Q: The target is a PqqD family protein from Alteromonadaceae, with this sequence: MPNKPNAVKLAESALVQKVSEEMVILDVNNGQYYTLNEVAADMVELVRLGSSTDEIVNAICSQYDAKESEVEADLHALLATLLDKQLVYSVD

The starting binder is a 112-residue nanobody: EVQLVESGGGLVQAGGSLRLSCVASGIISLGNAMAWYRQPPGNERDWVATIGYFSIIYADSVKGRFTVSRDNAKNTLYLQMNSLEPEDTATYYCWDYDNDIWGQGTLVTVSS

A model of the two together, with the target as the first chain:
């Protein structure tokens, strides 16, 4: 399905900075920024490191002792938002 | 048929606070991913925040002033709005990403 990529990469325009437990993403093309809470920040950090969506789900499940189905849905919602804002792109 | 119903809007002075609610009606629960949007008068609908089970992402315009949360037992999504500014005046909508359902909106007016 084109709306559920197996892997994504950060757009070159998306500058990422972890601030304490949270993350800020700055879109250098338009000067907009976005604030992500701790869980979302960990997901995006794994994207930055080259992890696939399956690998991200597994890592987050282990780190937070969370149900796989909830993490999978959570990641897909986050990625849909990031794709819509052109902060990531699909690499399948 | 699933409906989302926003409430909590109203008239508030700048610097004030409001708490919006979005309740899923019927026999279903809130979607796994929910969002708040707002549409200022005469303008396009703007994204405010997205919340999953655990992850949250906010637009820069509301950082530190708005908090999104959910109470799954009550099938309710919340938007706590603090330090309101006149630029926050808009109709606020909740959106269920999984079901692609929008609420009908609740009007927030912030006077100076």

Where does it sit on the target?

A: It covers a strand, including target Tyr33 to Leu36, the loop residue Asn37, and neighboring helices, notably the face running from Glu70 to Lys85. The binder's CDR2 pairs its backbone with the strand and hydrogen-bonds to target Asp74, while CDR1, CDR3 and the framework add contacts. All structures and binding effects here come from a computer model, not from measurement. Numbering is sequential along each chain rather than by an antibody scheme.

Q: Taking that design as the current lead, what does Tyr53Phe+Ile57Lys do?

A: It is predicted to impair binding severely. In the lead, Tyr53 rests against target Glu70, and Ile57 sits among target Tyr34, Leu36, Leu78 and Thr81. The mutant has no reliable pose. Placing a charge in that largely nonpolar patch is a plausible cause, though the mutations aren't separated.

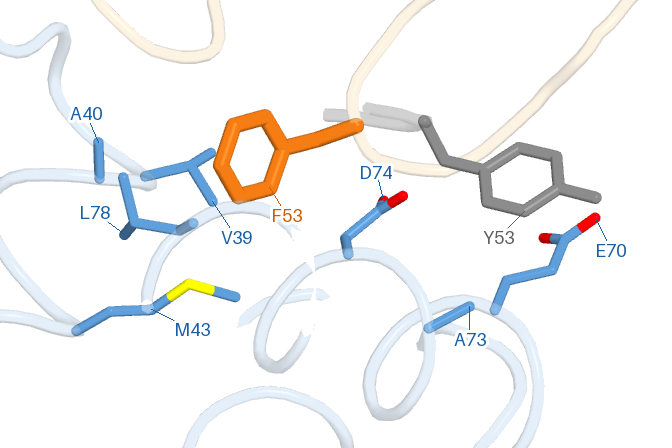
Tyr53Phe is shown near target Glu70, Ala73 and Asp74, with the old side chain gray, the new one orange and target residues blue. Each close-up shows one of several predicted models, with close polar atoms joined by dashes; some don't hold up in repeat predictions, and the text doesn't count them.

Q: What about Gly52Val+Ile57Phe+Tyr58Phe+Tyr97Phe?

A: The modelled interaction gets much weaker. Again the binder can't be placed with confidence, so its new contacts are unknown. Extra bulk at Gly52, which grazes target Asp74, or at the already surrounded Ile57 may fit poorly.

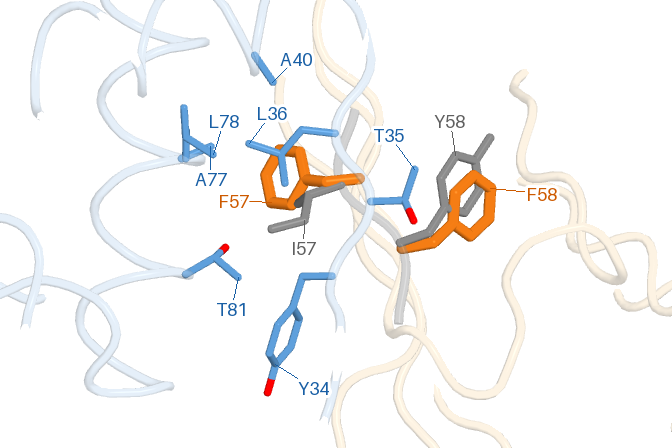
Ile57Phe and Tyr58Phe appear with target Tyr34, Thr35, Leu36 and Leu78.

Q: How does Ser55Thr+Ile57Met fare?

A: This pair is expected to enhance affinity, and it becomes the current lead. Thr55 keeps serine's hydrogen bonds to target Asp74, while its packing extends from target Ala40 to Val39, Met43 and Asp74. Flexible Met57 stays in the nonpolar patch, exchanging target Leu78 for Leu82. Threonine's added methyl probably fills spare room, but either mutation could contribute.

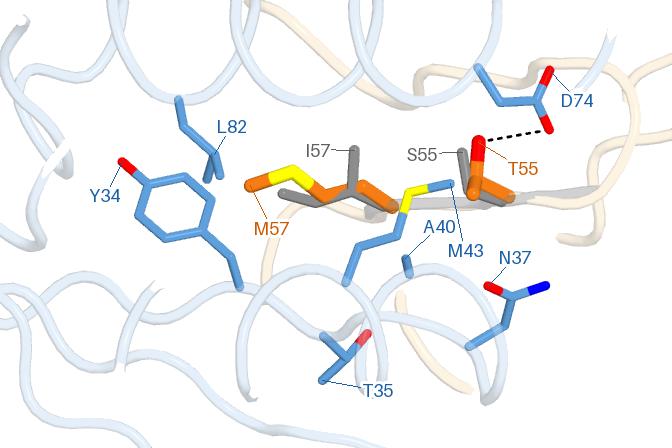
Ile57Met and Ser55Thr are shown with target Tyr34, Ala40, Met43, Asp74 and Leu82.

Q: What happens on adding Gly52Tyr+Asp98Tyr?

A: That is predicted to destabilize the complex greatly. Tyr52 presses on target Asp74, and Tyr98 in CDR3 reaches target Met1 and Pro2. However, Thr55 loses its side-chain hydrogen bond to that aspartate, and Met57 loses target Thr81. The new contacts seem to displace more useful ones.

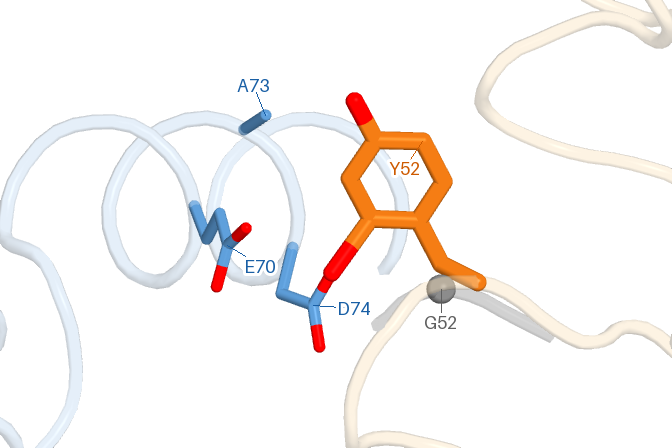
Gly52Tyr is drawn beside target Glu70, Ala73 and Asp74.

Q: And Ile56His+Met57Thr?

A: It is expected to reduce affinity sharply. His56 retains isoleucine's contacts with target Asn37, but Thr57 touches only target Leu36, giving up Tyr34, Thr81 and Leu82. The binder shifts, and its framework Asp60 loses a hydrogen bond to target Tyr33. Threonine is probably too short and polar for this patch.

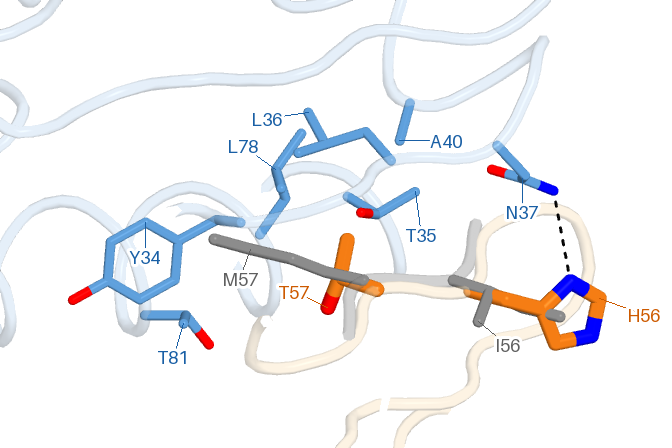
Met57Thr and Ile56His appear with target Tyr34, Leu36, Asn37 and Thr81.

Q: What does Phe54Leu+Asp98Asn do?

A: Predicted binding is essentially unchanged, so the current lead stays. Leu54 keeps the backbone hydrogen bonds to target Asn37 and Asp74 and the contact with Val39, but lacks the ring's reach to Ala66, Glu70 and Val71. Asn98 drops a marginal contact with target Met1. This suggests that the ring at binder position 54 is dispensable.

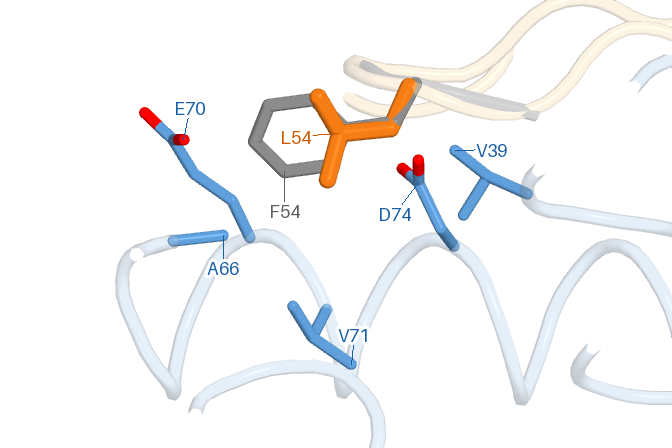
Phe54Leu is shown among target Val39, Ala66, Glu70 and Val71.

Q: What about Tyr53Phe+Thr55Ser?

A: The modelled interaction gets weaker. Phe53 still touches target Glu70 and Ala73 but stops packing against Asp74. Ser55 preserves the hydrogen bonds, yet its packing shrinks to target Ala40 alone. That fits a useful role for threonine's methyl, although the lost tyrosine hydroxyl may also matter.

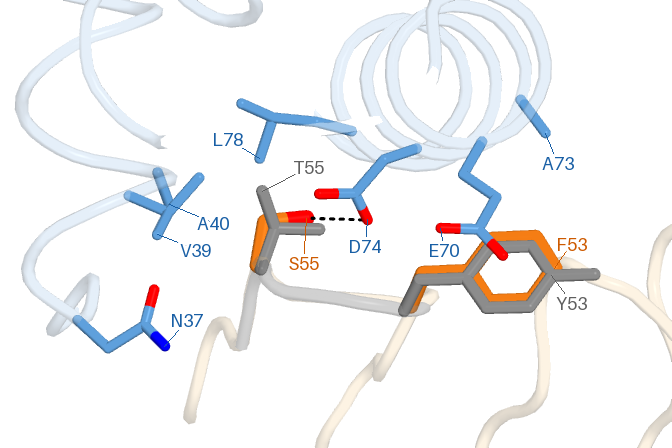
Thr55Ser and Tyr53Phe are drawn with target Val39, Ala40, Glu70 and Asp74.

Q: How does Tyr53Ser+Phe54Ile compare?

A: It is predicted to improve binding and becomes the current lead. Both residues keep their backbone hydrogen bonds, while packing narrows to target Glu70 for Ser53 and target Val39 for Ile54. Elsewhere, framework Asp46 gains a salt bridge to target Lys85. Smaller side chains may let the binder settle differently, but the local contacts don't explain the gain.

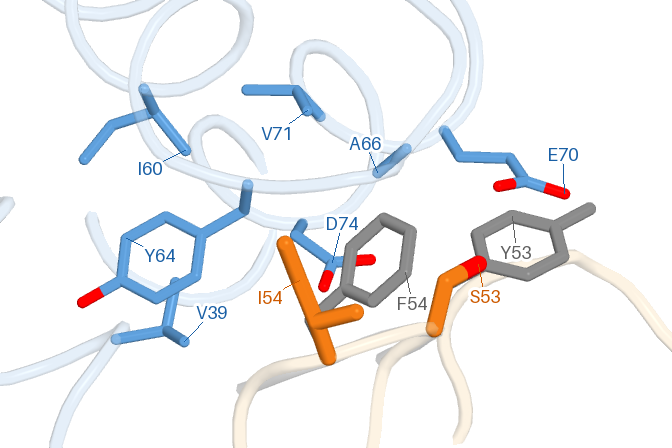
Phe54Ile and Tyr53Ser appear near target Val39, Glu70, Val71 and Asp74.

Q: From there, what does Tyr58Arg+Tyr97Trp do?

A: This mutant is expected to reduce affinity. Arg58 keeps the backbone pairing with target Thr35 and adds a hydrogen bond to it. Trp97 gains contact with target His76 but loses tyrosine's hydrogen bond to target Thr81, and binder Asp46 loses its salt bridge. Those polar losses may outweigh the additions.

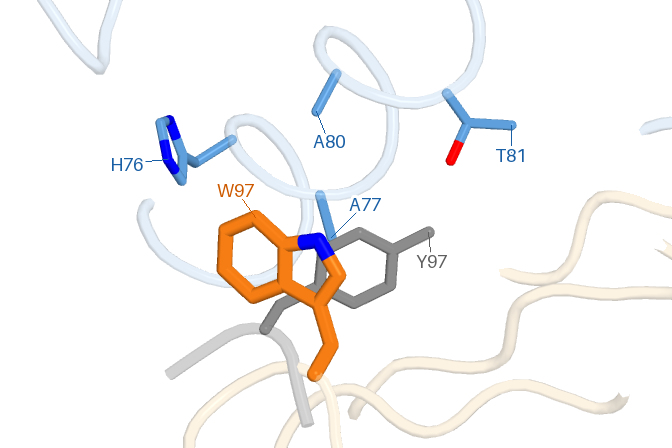
Tyr97Trp is shown against target His76, Ala77, Ala80 and Thr81.

Q: And Gly52Ala+Ile56Phe?

A: Together they are predicted to impair binding greatly. Ala52 packs against target Asp74, which glycine only brushes, and Phe56 keeps the contacts with target Asn37. Binder Asn32 and Ser53 gain hydrogen bonds to that aspartate, while Tyr97 loses its bond to target Thr81. These changes don't readily explain so large an effect.

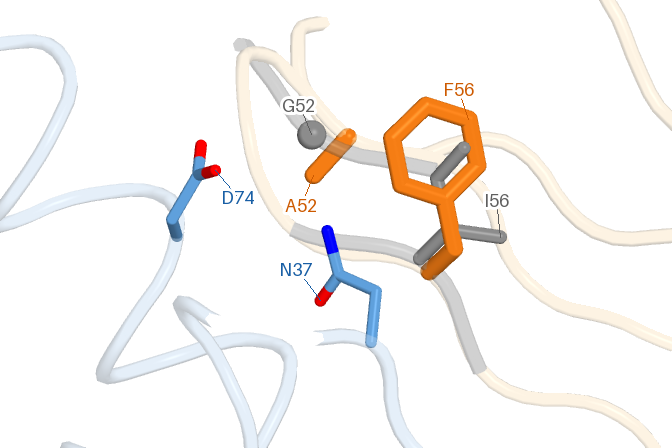
Ile56Phe and Gly52Ala are drawn with target Asn37 and Asp74.

Q: What about Ser53Pro+Ile54Val+Ile56Pro+Met57Val?

A: The modelled interaction becomes far weaker, and no dependable pose emerges. In the lead, this stretch uses its backbone to bond with target Asn37 and Asp74. Proline lacks an amide hydrogen and restricts backbone shape, so it could disrupt that arrangement. Valine also has less reach than methionine.

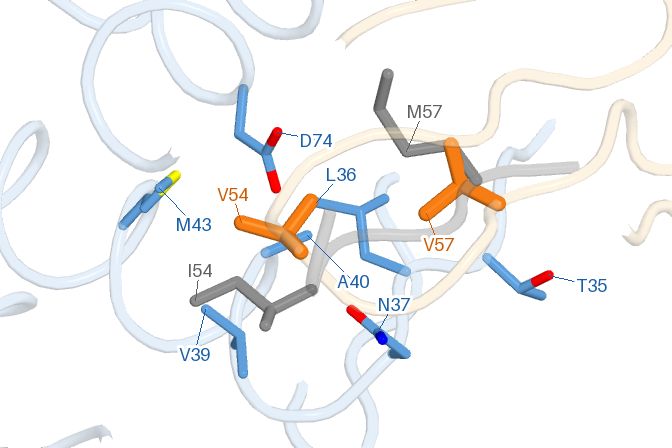
Ile54Val and Met57Val, laid onto the earlier design's pose, appear with target Leu36, Asn37, Val39 and Asp74.

Q: How does Leu30Ile+Asn32Lys+Ile54Phe+Ile56Thr fare?

A: It is predicted to stabilize the complex and takes over as the current lead. In CDR1, residue 30 still makes no lasting contact, while the longer Lys32 touches target Ser69 as well as Ala73. Phe54 regains target Ala66, Glu70 and Val71. Thr56 gives up packing against target Asn37 but keeps its backbone bonds. Broader coverage of the helix may explain the gain, though no single mutation can be credited.

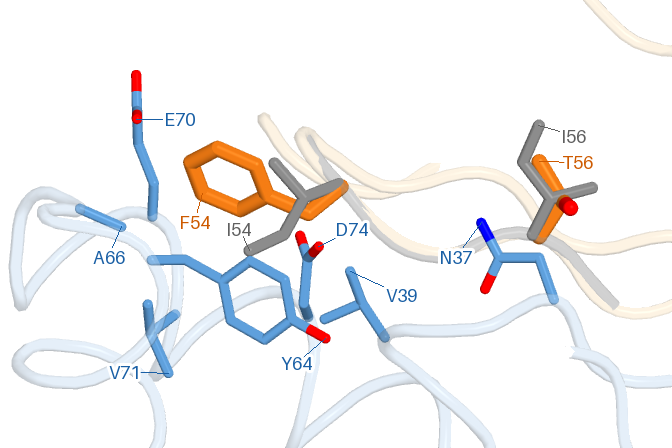
Ile54Phe and Ile56Thr are shown with target Asn37, Val39, Ala66, Glu70 and Val71.

Q: What happens with Thr56Val+Tyr97His?

A: The pair is predicted to impair binding. Val56 restores packing against target Asn37. His97 touches target His76 and Ala77, but loses Ala80 and the hydrogen bond to Thr81, plausibly because histidine can't reach as far as tyrosine's hydroxyl.

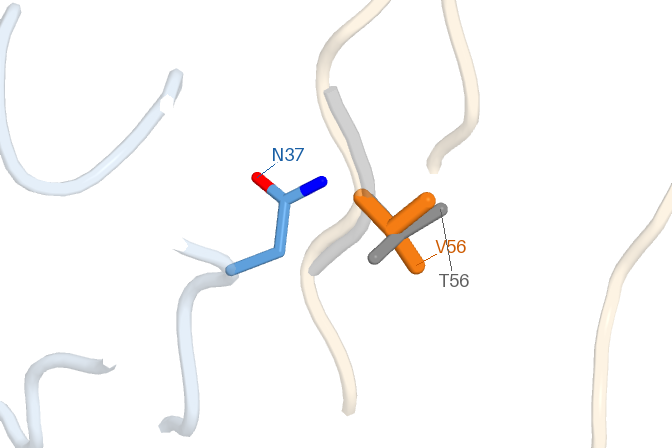
Thr56Val is drawn beside target Asn37.

Q: And Ser53Gly+Tyr97Leu?

A: That is expected to reduce affinity substantially. Gly53 keeps its backbone bond to target Asp74 but has no side chain to lay against Glu70. Leu97 retains only target Ala77 and has no hydroxyl for Thr81. Binder Lys32 and Phe54 also lose target Ser69 and Val71, respectively, suggesting a looser fit along the helix.

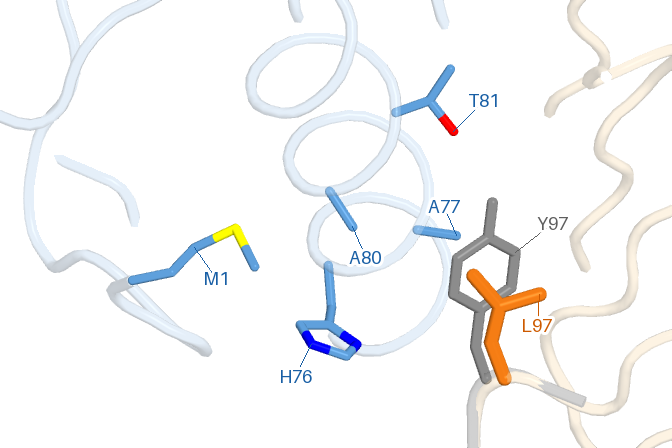
Tyr97Leu appears with target His76, Ala77, Ala80 and Thr81.

Q: What does Gly52Leu+Tyr97Arg do?

A: It is predicted to destabilize the complex severely. Leu52 contacts target Asp74, Ala77 and Leu78, and Arg97 trades tyrosine's contacts for a salt bridge with target Asp84. Meanwhile, binder Lys32 loses its helix contacts and Asp46 its salt bridge. As with the other replacements of Gly52, a side chain there may interfere with how the binder seats.

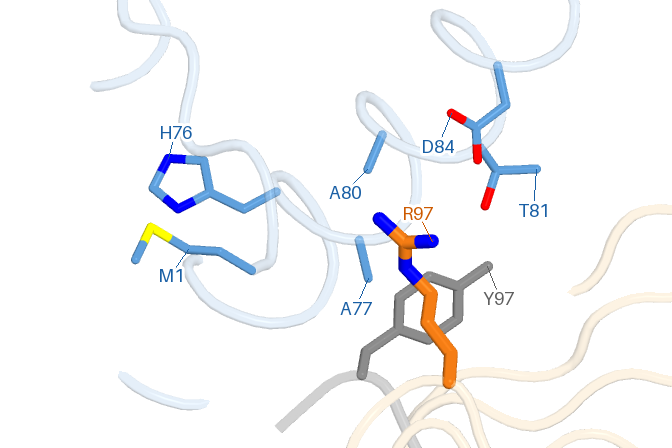
Tyr97Arg is shown near target Ala77, Ala80, Thr81 and Asp84.

Q: How about Ser53Asn+Thr55Pro+Thr56Arg+Tyr58Gly?

A: The modelled interaction weakens greatly. Asn53 adds a hydrogen bond to the backbone of target Glu70, and Arg56 and Gly58 maintain the backbone pairing. Pro55, however, loses threonine's hydrogen bonds to target Asp74 and its packing with Val39 and Met43. That is a likely cost, since proline has neither a hydroxyl nor an amide hydrogen.

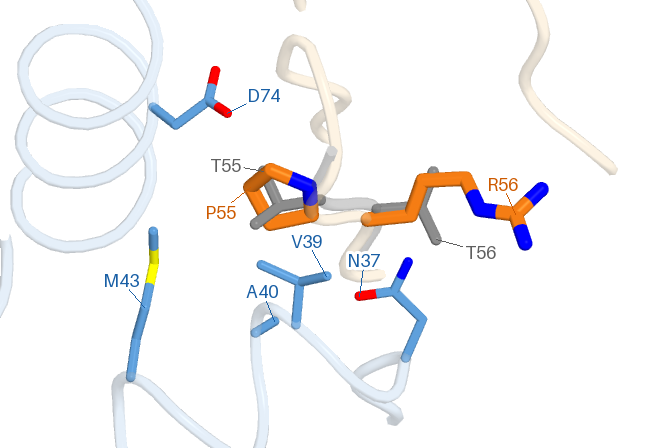
Thr55Pro and Thr56Arg are drawn with target Asn37, Val39, Met43 and Asp74.

Q: What is the effect of Phe54Ser+Thr55Asn+Trp95Asp+Tyr97His?

A: It is expected to reduce affinity by a wide margin, and the binder's placement is uncertain. Phe54, Thr55 and Tyr97 all pack against target helices in the lead, and their replacements may suit those surfaces poorly. Trp95 has no stable target contact, so any effect there could be indirect, through the nanobody's own structure.

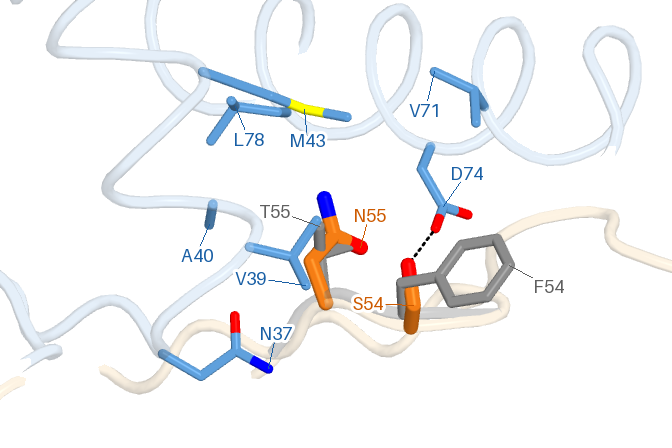
Thr55Asn and Phe54Ser appear with target Val39, Met43, Val71 and Asp74.

Q: And Ser53Phe+Phe54Asn?

A: This mutant is predicted to impair binding severely. Phe53 adds contact with target Ala73. Asn54 gains a hydrogen bond to target Asp74 but abandons Ala66, Glu70 and Val71. Binder Thr55 also loses its backbone bond to that aspartate, and Asp46 its salt bridge. Since leucine and isoleucine are tolerated at position 54, polarity seems a likelier problem than size.

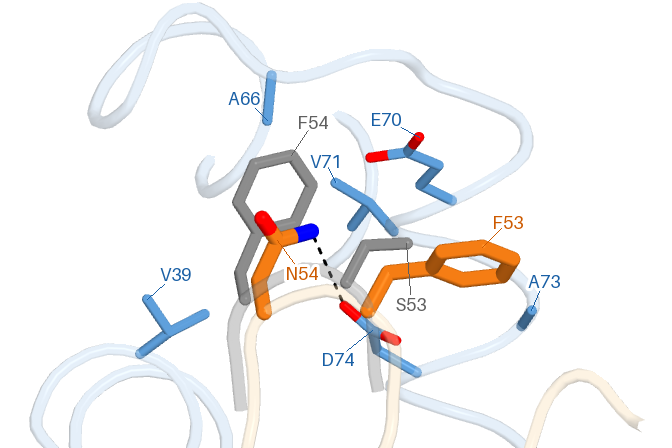
Phe54Asn and Ser53Phe are shown with target Val39, Glu70, Ala73 and Asp74.

Q: What about Lys32Asn+Ser53Phe+Thr55Ser+Met57Asp?

A: The modelled interaction gets far weaker, with no trustworthy pose to inspect. Aspartate would bring a charge to where Met57 meets target Tyr34, Leu36 and Leu82. That may be costly, as with lysine earlier, although the other mutations could share the blame.

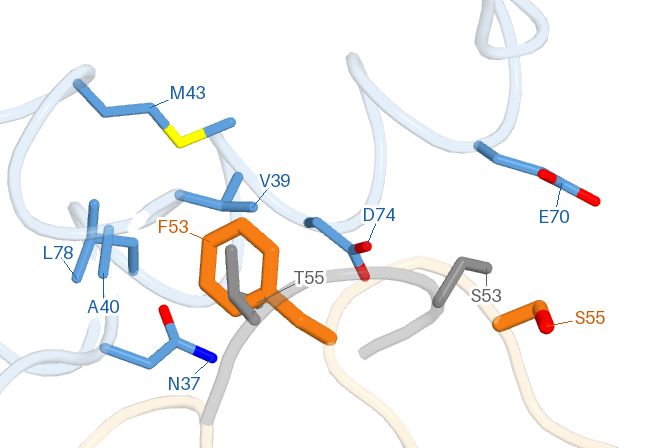
Ser53Phe and Thr55Ser are drawn with target Ala40, Met43, Glu70 and Asp74.

Q: Which design comes out best overall?

A: The current lead, carrying Leu30Ile+Asn32Lys+Tyr53Ser+Ser55Thr+Ile56Thr+Ile57Met. Together these mutations are expected to enhance affinity greatly over the start, and the interface is predicted with confidence. Its sequence is: EVQLVESGGGLVQAGGSLRLSCVASGIISIGKAMAWYRQPPGNERDWVATIGSFTTMYADSVKGRFTVSRDNAKNTLYLQMNSLEPEDTATYYCWDYDNDIWGQGTLVTVSS

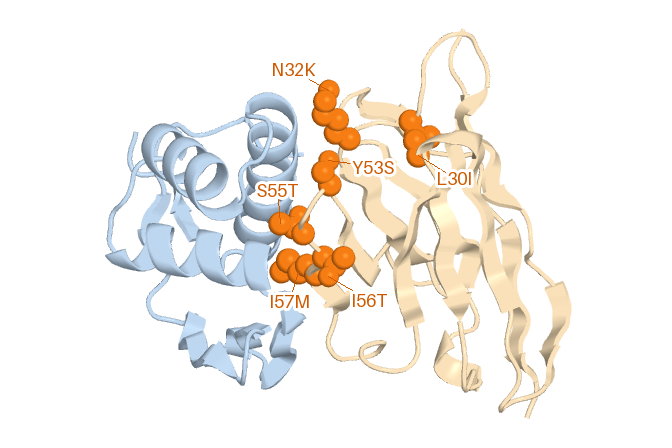
The whole final complex shows the target in pale blue and the binder in pale orange, with side chains that differ from the start as orange spheres.

Q: So what does this target want from a binder?

A: The predictions favor a CDR2 whose backbone hydrogen-bonds to target Asp74 through positions 53 to 55 and pairs with target Asn37 and Thr35 through positions 56 and 58. The framework extends that surface: Asp60 bonds to target Tyr33, Trp47 lies against target Tyr34, and Asp46 and Lys63 form salt bridges with target Lys85 and Glu22.

Side-chain preferences are inferences, because the mutations come in groups. On the binder, the predictions favor glycine at 52, a small serine at 53, and a hydrophobic residue such as phenylalanine or isoleucine at 54. Threonine at 55 offers both a hydroxyl and a methyl, methionine or isoleucine at 57 covers the nonpolar patch, and tyrosine at 97 combines helix packing with a bond to target Thr81. They disfavor any side chain at 52, polar residues at 54, charged or short residues at 57, and proline in this part of CDR2. Added contacts are not predicted to help when they come at the expense of the existing hydrogen bonds.